# Shaping a Helical Minibinder Against an FeS Cluster Biogenesis Protein

The target is an FeS cluster biogenesis domain-containing protein from Saccharibacillus, or possibly one domain of it.

Target sequence: MSLTMRVSPEAQALLQQKFDGRPGYLRVAYDNEGCGCSLSGAIALWIVDEQKTSDLDIASDSGIPFIVDRNDAVYFDENLSITISGFDKSSVRLASDGQSYGSSIPLEDRRDAARISS

The binder is a 69-residue minibinder with two helices.

Starting sequence: SPSKEKELREALEWFEEQIENMMKEIREFIEKARKGVSEEEARRFVDQIRKRLERIVRLFREMLREILQ

Predicted complex (target, then binder):
């Protein structure tokens, strides 16, 4: 499976700001943990410290190392894109060629600040 | 080997979980359909399920290939 992520220039700048010059991976997440009744899991972008054994790489020429858990990968098309959306241009849209996964995807930094050193 | 057997069992469990999640999605759609859905909405749902199944099978094949090299 060859997953790809295209990142608009504006989205790349936003994401790089969130990385704040610290190392990490950007996980595309489909969070349905704890929701026993819905197939509509919450889609999010998480900056994390490390890859898991179950993570798949998502190829991107943005310089951002995208990953997705194998359990979550089944919910996404292979050719993904991130763009800026929203009235204030501070939200991220995740989509594929024929589908939108959301226009205001939560972007959360889940790295441990005490463990980050360069 | 015990490690290879564990990896095969984990791959099977992953596959079963993905199939069960897909079945939950289908059951929810059938419940919605009893209240009425358009032909186009049903077609889109079936296409979504077809794509889901294709991704599940493709990933499962990759997992088995990795284990059985």
């Amino acid at each position: 499976m060859s997953l790809t992520m295209r990142v608009s220039p504006e989205a790349q700048a936003l994401l790089q700001q969130k990385f704040d010059g610290r190392p990490g991976y950007l996980r595309v997440a489909y969070d349905n943990e704890g929701c026993g009744c819905s197939l509509s899991g919450a889609i999010a972008l998480w900056i994390v410290d490390e890859q898991k054994t179950s993570d798949l790489d998502i190829a991107s020429d943005s310089g951002i190392p995208f990953i997705v858990d194998r359990n979550d990968a089944v919910y996404f098309d292979e050719n993904l894109s991130i763009t800026i959306s929203g009235f204030d241009k501070s939200s991220v849209r995740l989509a594929s060629d024929g589908q939108s996964y959301g226009s205001s995807i939560p972007l959360e930094d889940r790295r441990d600040a005490a463990r980050i050193s360069s | 080997s015990p490690s290879k057997e564990k990896e095969l069992r984990e791959a099977l469990e992953w596959f079963e979980e993905q199939i069960e999640n897909m079945m939950k999605e289908i059951r929810e759609f059938i419940e919605k359909a009893r209240k009425g859905v358009s032909e186009e909405e049903a077609r889109r749902f079936v296409d979504q399920i077809r794509k889901r199944l294709e991704r599940i099978v493709r990933l499962f094949r990759e997992m088995l290939r990795e284990i059985l090299q």

The site on the target consists mostly of loops. A short helical stretch, A73 to Y75, displays hydrophobic side chains, with R70 and N71 before it and F76 and D77 after it. The N-terminal M1, the strand residue L56 and a loop running from G36 to L39 complete the surface.

Nothing here has been measured: all structures and effects on binding are a model's predictions. Each mutant is built on the running best, initially the starting design, and compared with it.

## The contacts around target M1, R70 and V74

According to the prediction, K24L+R58H+L59M makes the binder worse at holding the target. In the starting design, R58 and L59 of binder helix 2 rest against target M1, and R58 forms a salt bridge with target E78. K24, on helix 1, only grazes target L39. Histidine is short and mostly neutral, so it probably cannot keep the salt bridge, but the mutant cannot be placed reliably on the target and the cause remains open. The starting design stays.

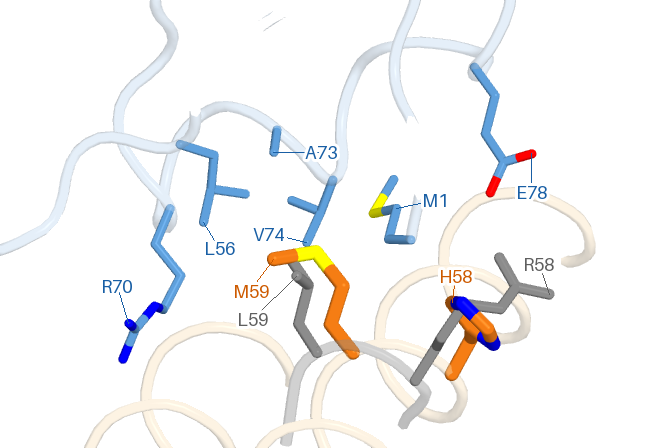
Binder L59M and R58H near target M1, L56 and E78, with old side chains in gray, new ones in orange and target residues in blue. In every panel, a dashed line is a polar contact in that particular model; the text counts only contacts that most of the models share.

W14Y+K24Y+M63W is predicted to be strongly unfavorable for binding. Binder W14, on helix 1, lies against target R70 and V74 and hydrogen-bonds to N71, while binder M63 meets the same R70 from helix 2. Changing the ring at 14 while adding bulk at 63 may spoil this shared patch, though the model gives no dependable arrangement in which to check. The mutations are dropped.

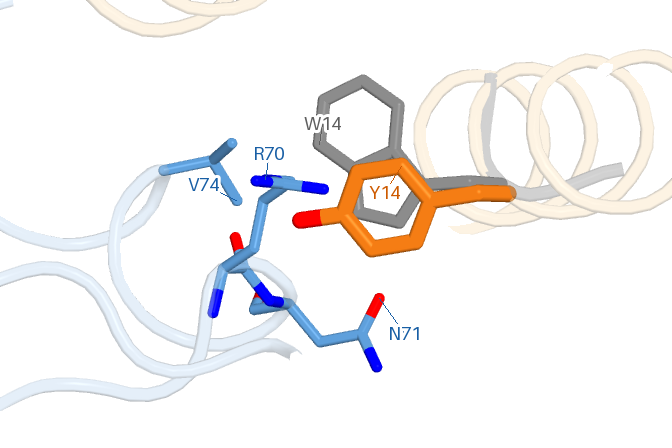
Binder W14Y, overlaid on the earlier design's pose, beside target R70, N71 and V74.

Under W14D+N21L+K24V+E25Y, computed binding is severely impaired. All four positions lie on binder helix 1. N21 and K24 make only glancing contacts, whereas E25 leans on target L39. Aspartate at 14 might seem a good partner for target R70, but it lacks the broad ring that covers R70 and V74. That loss is one plausible reason why no convincing complex emerges, and the mutant is set aside.

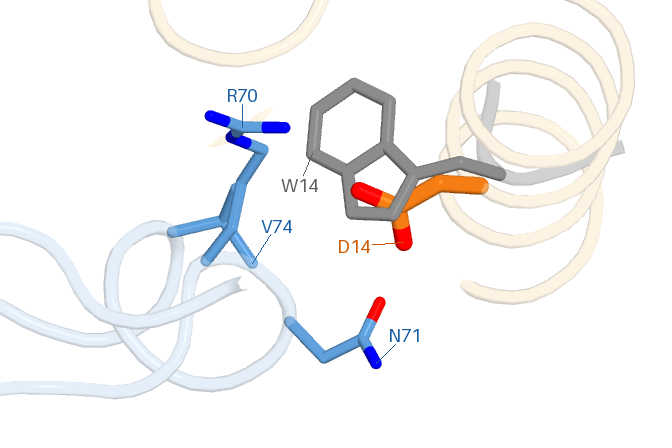
Binder W14D, superimposed on the earlier design's pose, with target R70, N71 and V74.

Carrying W14D+E28M+R55Y, the modelled complex appears far less stable than the running best, and its geometry is uncertain. Besides removing the ring at 14 and changing binder E28 beside target L39, this mutant replaces R55 on helix 2. That arginine nestles against target M1, V74 and F76, hydrogen-bonds to the backbone of V74 and F76, and pairs with D77. Tyrosine offers neither its charge nor its array of donors, although its share of the damage cannot be separated. The starting design is retained.

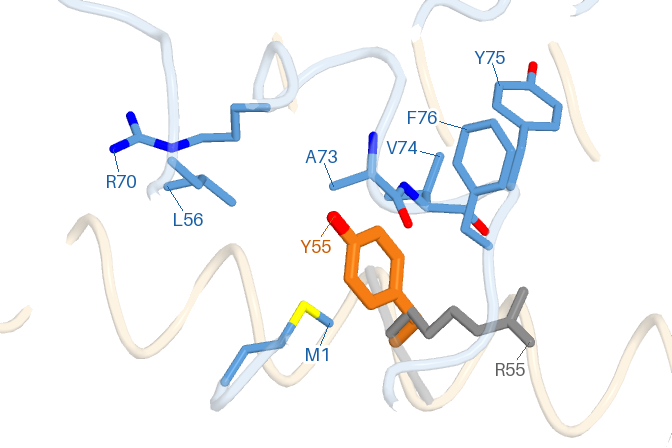
Binder R55Y, laid onto the earlier design's pose, among target M1, V74, Y75 and F76.

## The target's L39 loop and V74 patch

With E28R, the model suggests, the binder may well bind the target about as before. On binder helix 1, the glutamate's contact with target L39 gives way to a hydrogen bond from arginine to the backbone of target C37. One contact may simply offset the other, and the sign of the charge seems to matter little here. The mutation is not carried forward.

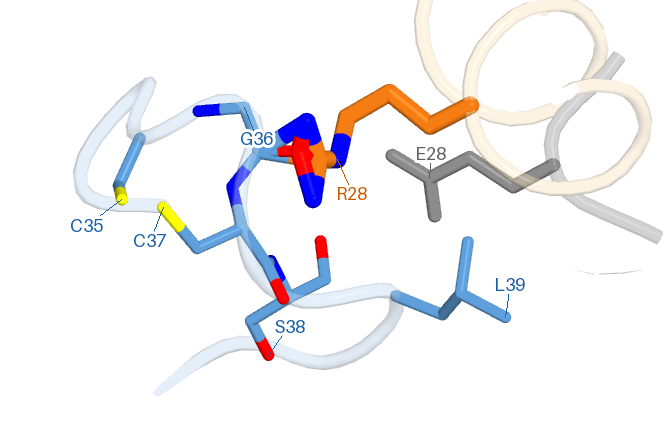
Binder E28R beside target residues C35 to L39.

The prediction for W14F is a binder better at holding the target. Phenylalanine gives up the indole's hydrogen bond to target N71 and sits against R70 and N71 instead of R70 and V74. Elsewhere, binder Q18 gains a hydrogen bond to the backbone of target N71 and a contact with V74, and binder E25 reaches target S38. A compact, nonpolar ring plausibly lets helix 1 settle while still covering the patch. This mutant becomes the running best.

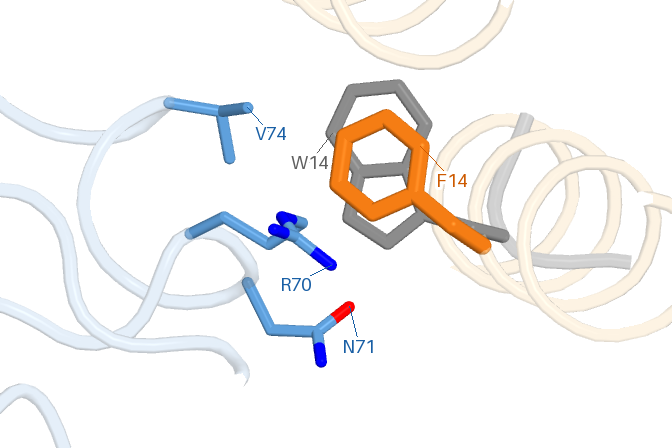
Binder W14F with target R70, N71 and V74.

I56L has an unfavorable predicted effect on binding. This position on binder helix 2 touches target V74 both before and after, so the contacts do not explain the loss. Isoleucine branches closer to the backbone than leucine does, and that shape may fit the space better. The binder keeps I56.

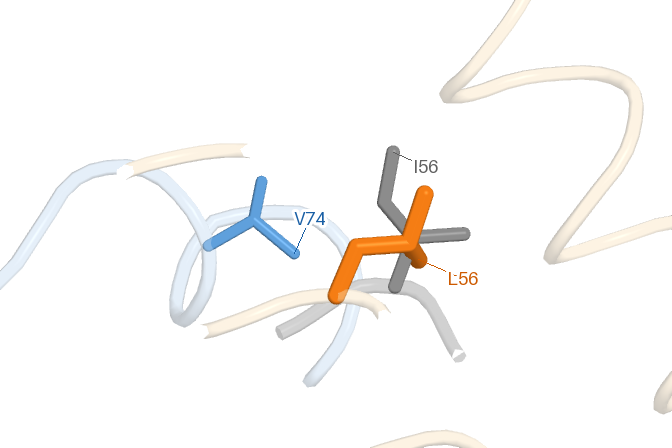
Binder I56L next to target V74.

Binding under E17M+K24R+E28I+R58H is expected to be greatly impaired. In the running best, binder E17 skims target N71, K24 rests on target S38, E28 hydrogen-bonds to the side chain and backbone of that serine, and R58 pairs with target E78. An isoleucine side chain cannot hydrogen-bond, and histidine would probably weaken the ion pair. With no trustworthy structure for the mutant, these remain possibilities, and none of its mutations is kept.

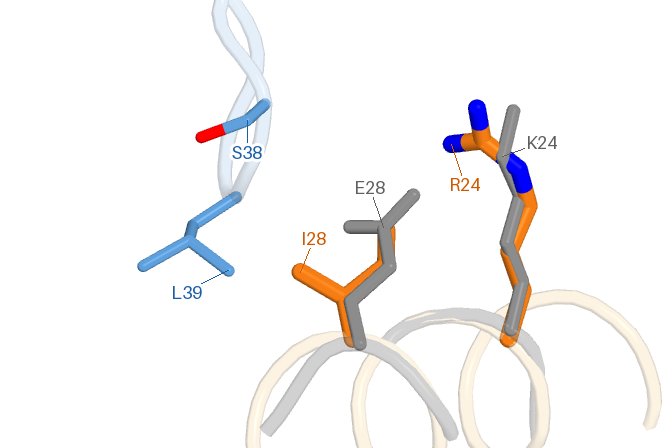
Binder E28I and K24R near target S38 and L39.

With Q18N+E25D+E62D, the predicted complex appears more stable than the running best. Each mutation shortens a side chain by one methylene and preserves its functional group. On helix 1, binder N18 still hydrogen-bonds to target N71 and touches V74, though the bond to the N71 backbone is gone. Binder D25 stays against target S38 and L39 and now hydrogen-bonds to their backbone. On helix 2, D62 trades packing against target M1 for a bond to its backbone.

Meanwhile, binder R52 gains a hydrogen bond to target Y75, and binder E28 loses its bonds to target S38. Short carboxylates are good partners for backbone NH groups and have little flexibility to lose, which may explain the net gain. All three mutations are carried forward and share the credit.

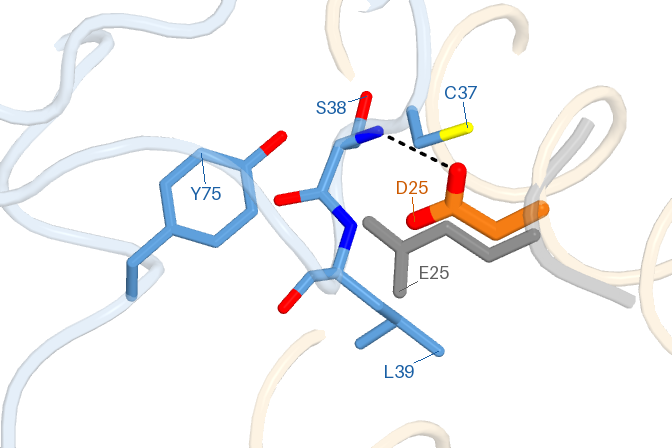
Binder E25D with target C37, S38, L39 and Y75.

With N21Q+K24T+L59F, the binder may well bind far less avidly, by the model's estimate. Binder N21 is only marginally in contact, but K24 now lies against target G36 and hydrogen-bonds to its backbone, and L59 meets target M1. Threonine may be too short to reach the loop, and phenylalanine too bulky beside M1. The mutant's placement is too uncertain to settle the question, and the running best stands.

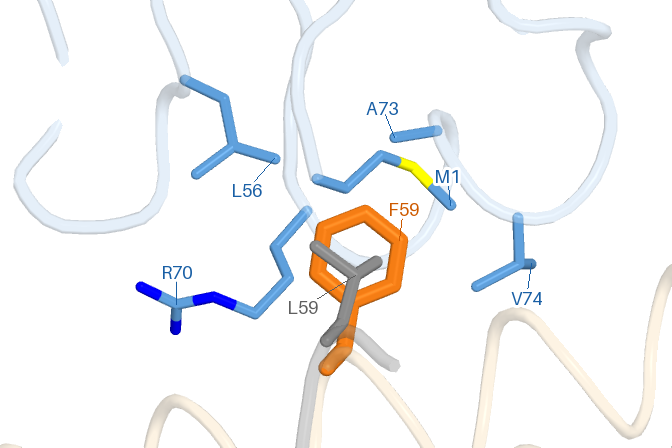
Binder L59F among target M1, L56, R70, A73 and V74.

## Binder positions outside the contact surface

According to the prediction, E13R+M22L+R65E improves the binder's hold on the target. Positions 13 and 22 on helix 1 and 65 on helix 2 make no persistent target contact in either form. Some contacts even disappear: binder N18 with target V74, binder F45 with target L39, and the hydrogen bond from binder R52 to target Y75. The interface therefore does not account for the gain, which might arise from the binder's own packing or charge distribution. The mutant becomes the running best.

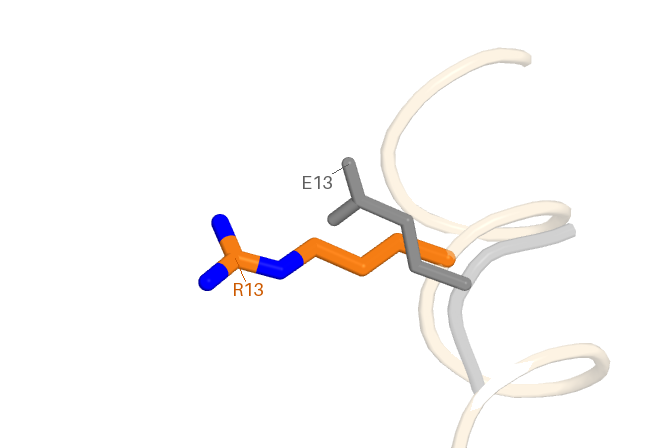
Binder E13R, with no target residue near enough to draw.

D47E has essentially no effect on predicted binding. Neither acid at this helix 2 position engages the target steadily. Nearby, binder F45 regains target L39 and binder K51 forms a salt bridge with target D77, a reminder that added contacts need not improve a design. D47 is retained.

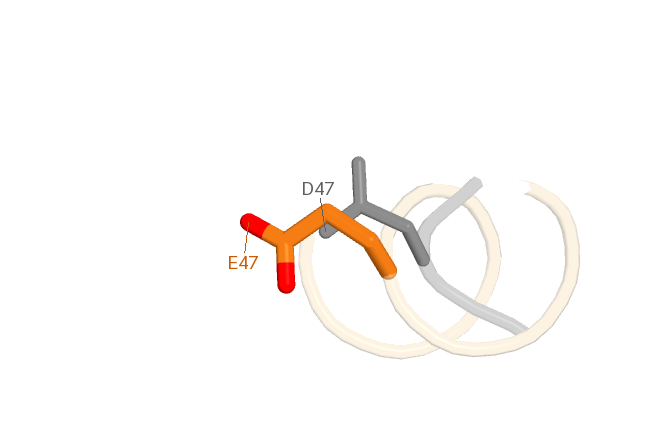
Binder D47E, with no target residue within drawing range.

## Along the helices, from target N71 to the flanking loops

Under F14Y+D25T+K51Q+D62P, modelled binding is badly impaired. Binder F14 covers target R70, N71 and V74, and D62 bonds to the backbone of target M1, while D25 and K51 just brush target G36 and D77, respectively. Proline removes the carboxylate at 62 and tends to disrupt a helix, and tyrosine adds a hydroxyl that the patch may not accommodate. Either could contribute, but no reliable binding mode is available to show it. The mutant is discarded.

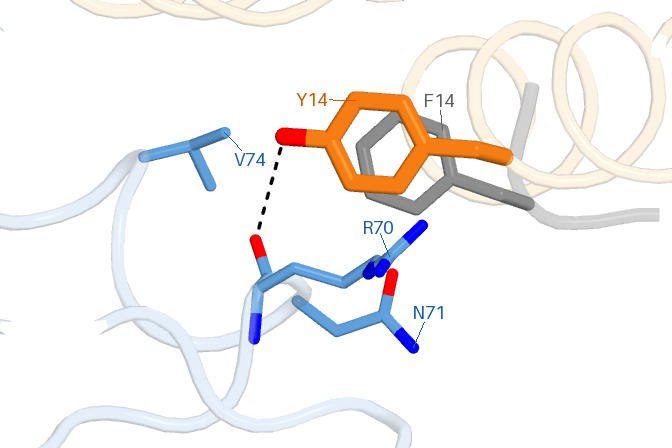
Binder F14Y beside target R70, N71 and V74.

Carrying S3Q+N21K+E28A+R58A, the computed complex appears more stable than the running best. Binder position 3 stays out of steady contact, K21 gains a faint touch on target Y75, and A28 gives up one on target G36. A58 loses both the packing against target M1 and the salt bridge to E78. These changes do not explain the improvement, although alanine's preference for helices may help. All four mutations are kept, so the salt bridge is dispensable in this setting.

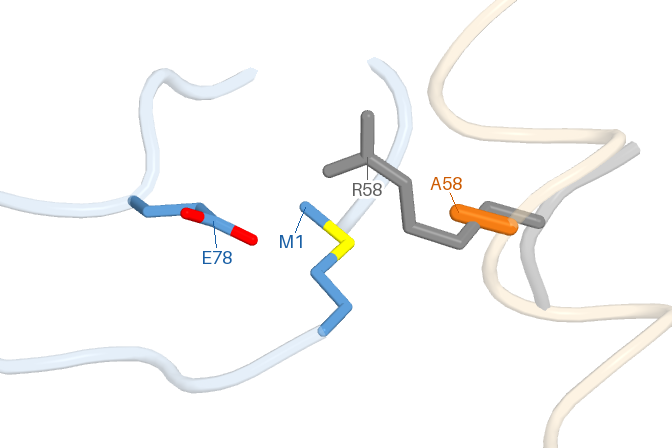
Binder R58A near target M1 and E78.

With F14V+N18E+K24T+D25N, the binder is expected to bind the target much less avidly. Valine offers far less surface than binder F14 to target R70, N71 and V74, and glutamate replaces the neutral amide that hydrogen-bonds to N71. Farther along helix 1, K24 and D25 have only light contact with the target loop beginning at G36. The model cannot position this mutant with confidence, so no single mutation can be blamed. The running best is unchanged.

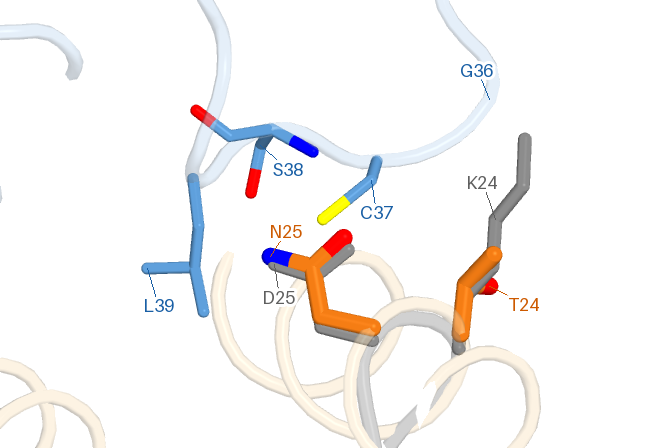
Binder D25N and K24T, overlaid on the earlier design's pose, with target G36 to L39.

D25Y is strongly unfavorable for predicted binding. Binder D25 lightly skirts target G36, C37, S38 and L39, whereas tyrosine presses against L39. The contacts alone would not suggest so large a loss. A bulky ring may suit this loop poorly compared with a small acid that can approach its backbone. D25 stays.

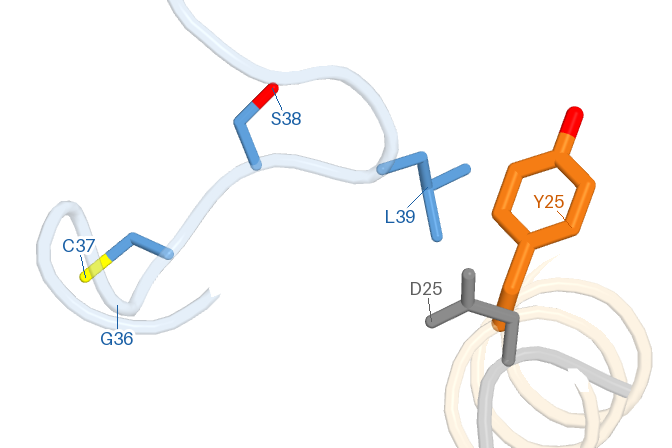
Binder D25Y beside target G36, C37, S38 and L39.

## The interface as a whole

The best design overall carries S3Q+E13R+W14F+Q18N+N21K+M22L+E25D+E28A+R58A+E62D+R65E. It is predicted to bind far better than the starting design, and its interface is modelled with confidence.

Final sequence: SPQKEKELREALRFFEENIEKLMKDIRAFIEKARKGVSEEEARRFVDQIRKRLERIVALFRDMLEEILQ

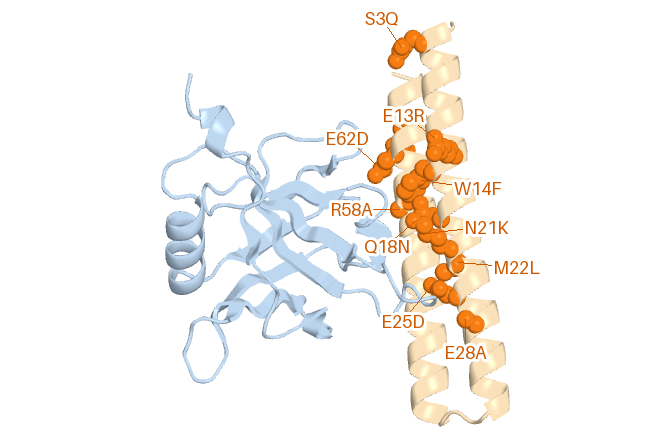
The final complex, with the target in pale blue, the binder in pale orange and side chains that differ from the start as orange spheres.

The predictions favor a binder that surrounds target V74 with both helices. On helix 1, they favor phenylalanine at 14 against target R70, N71 and V74, the only improvement traced to a single mutation. They also support a short amide at 18 for target N71 and a small acid at 25 beside the target's L39 loop, though these two arrive as part of a group.

On helix 2, the favored design keeps R55 for the backbone of target V74 and F76 and the charge of D77, and isoleucine rather than leucine at 56. Binder R52 lies over target V74 and Y75, F45 and Q48 meet target L39, L59 fits against target M1 and L56, D62 bonds to the backbone of target M1, and M63 covers target R70. Apart from I56, none of these is varied alone, so their importance is largely inferred from the modelled structure.

The predictions argue directly against tyrosine at binder position 25. With less certainty, because the evidence comes from combinations, they discourage small or hydroxyl-bearing side chains at 14, replacement of R55, large rings at 59 and 63, and proline at 62. At 28 and 58, they accommodate plain alanine, even at the cost of a salt bridge.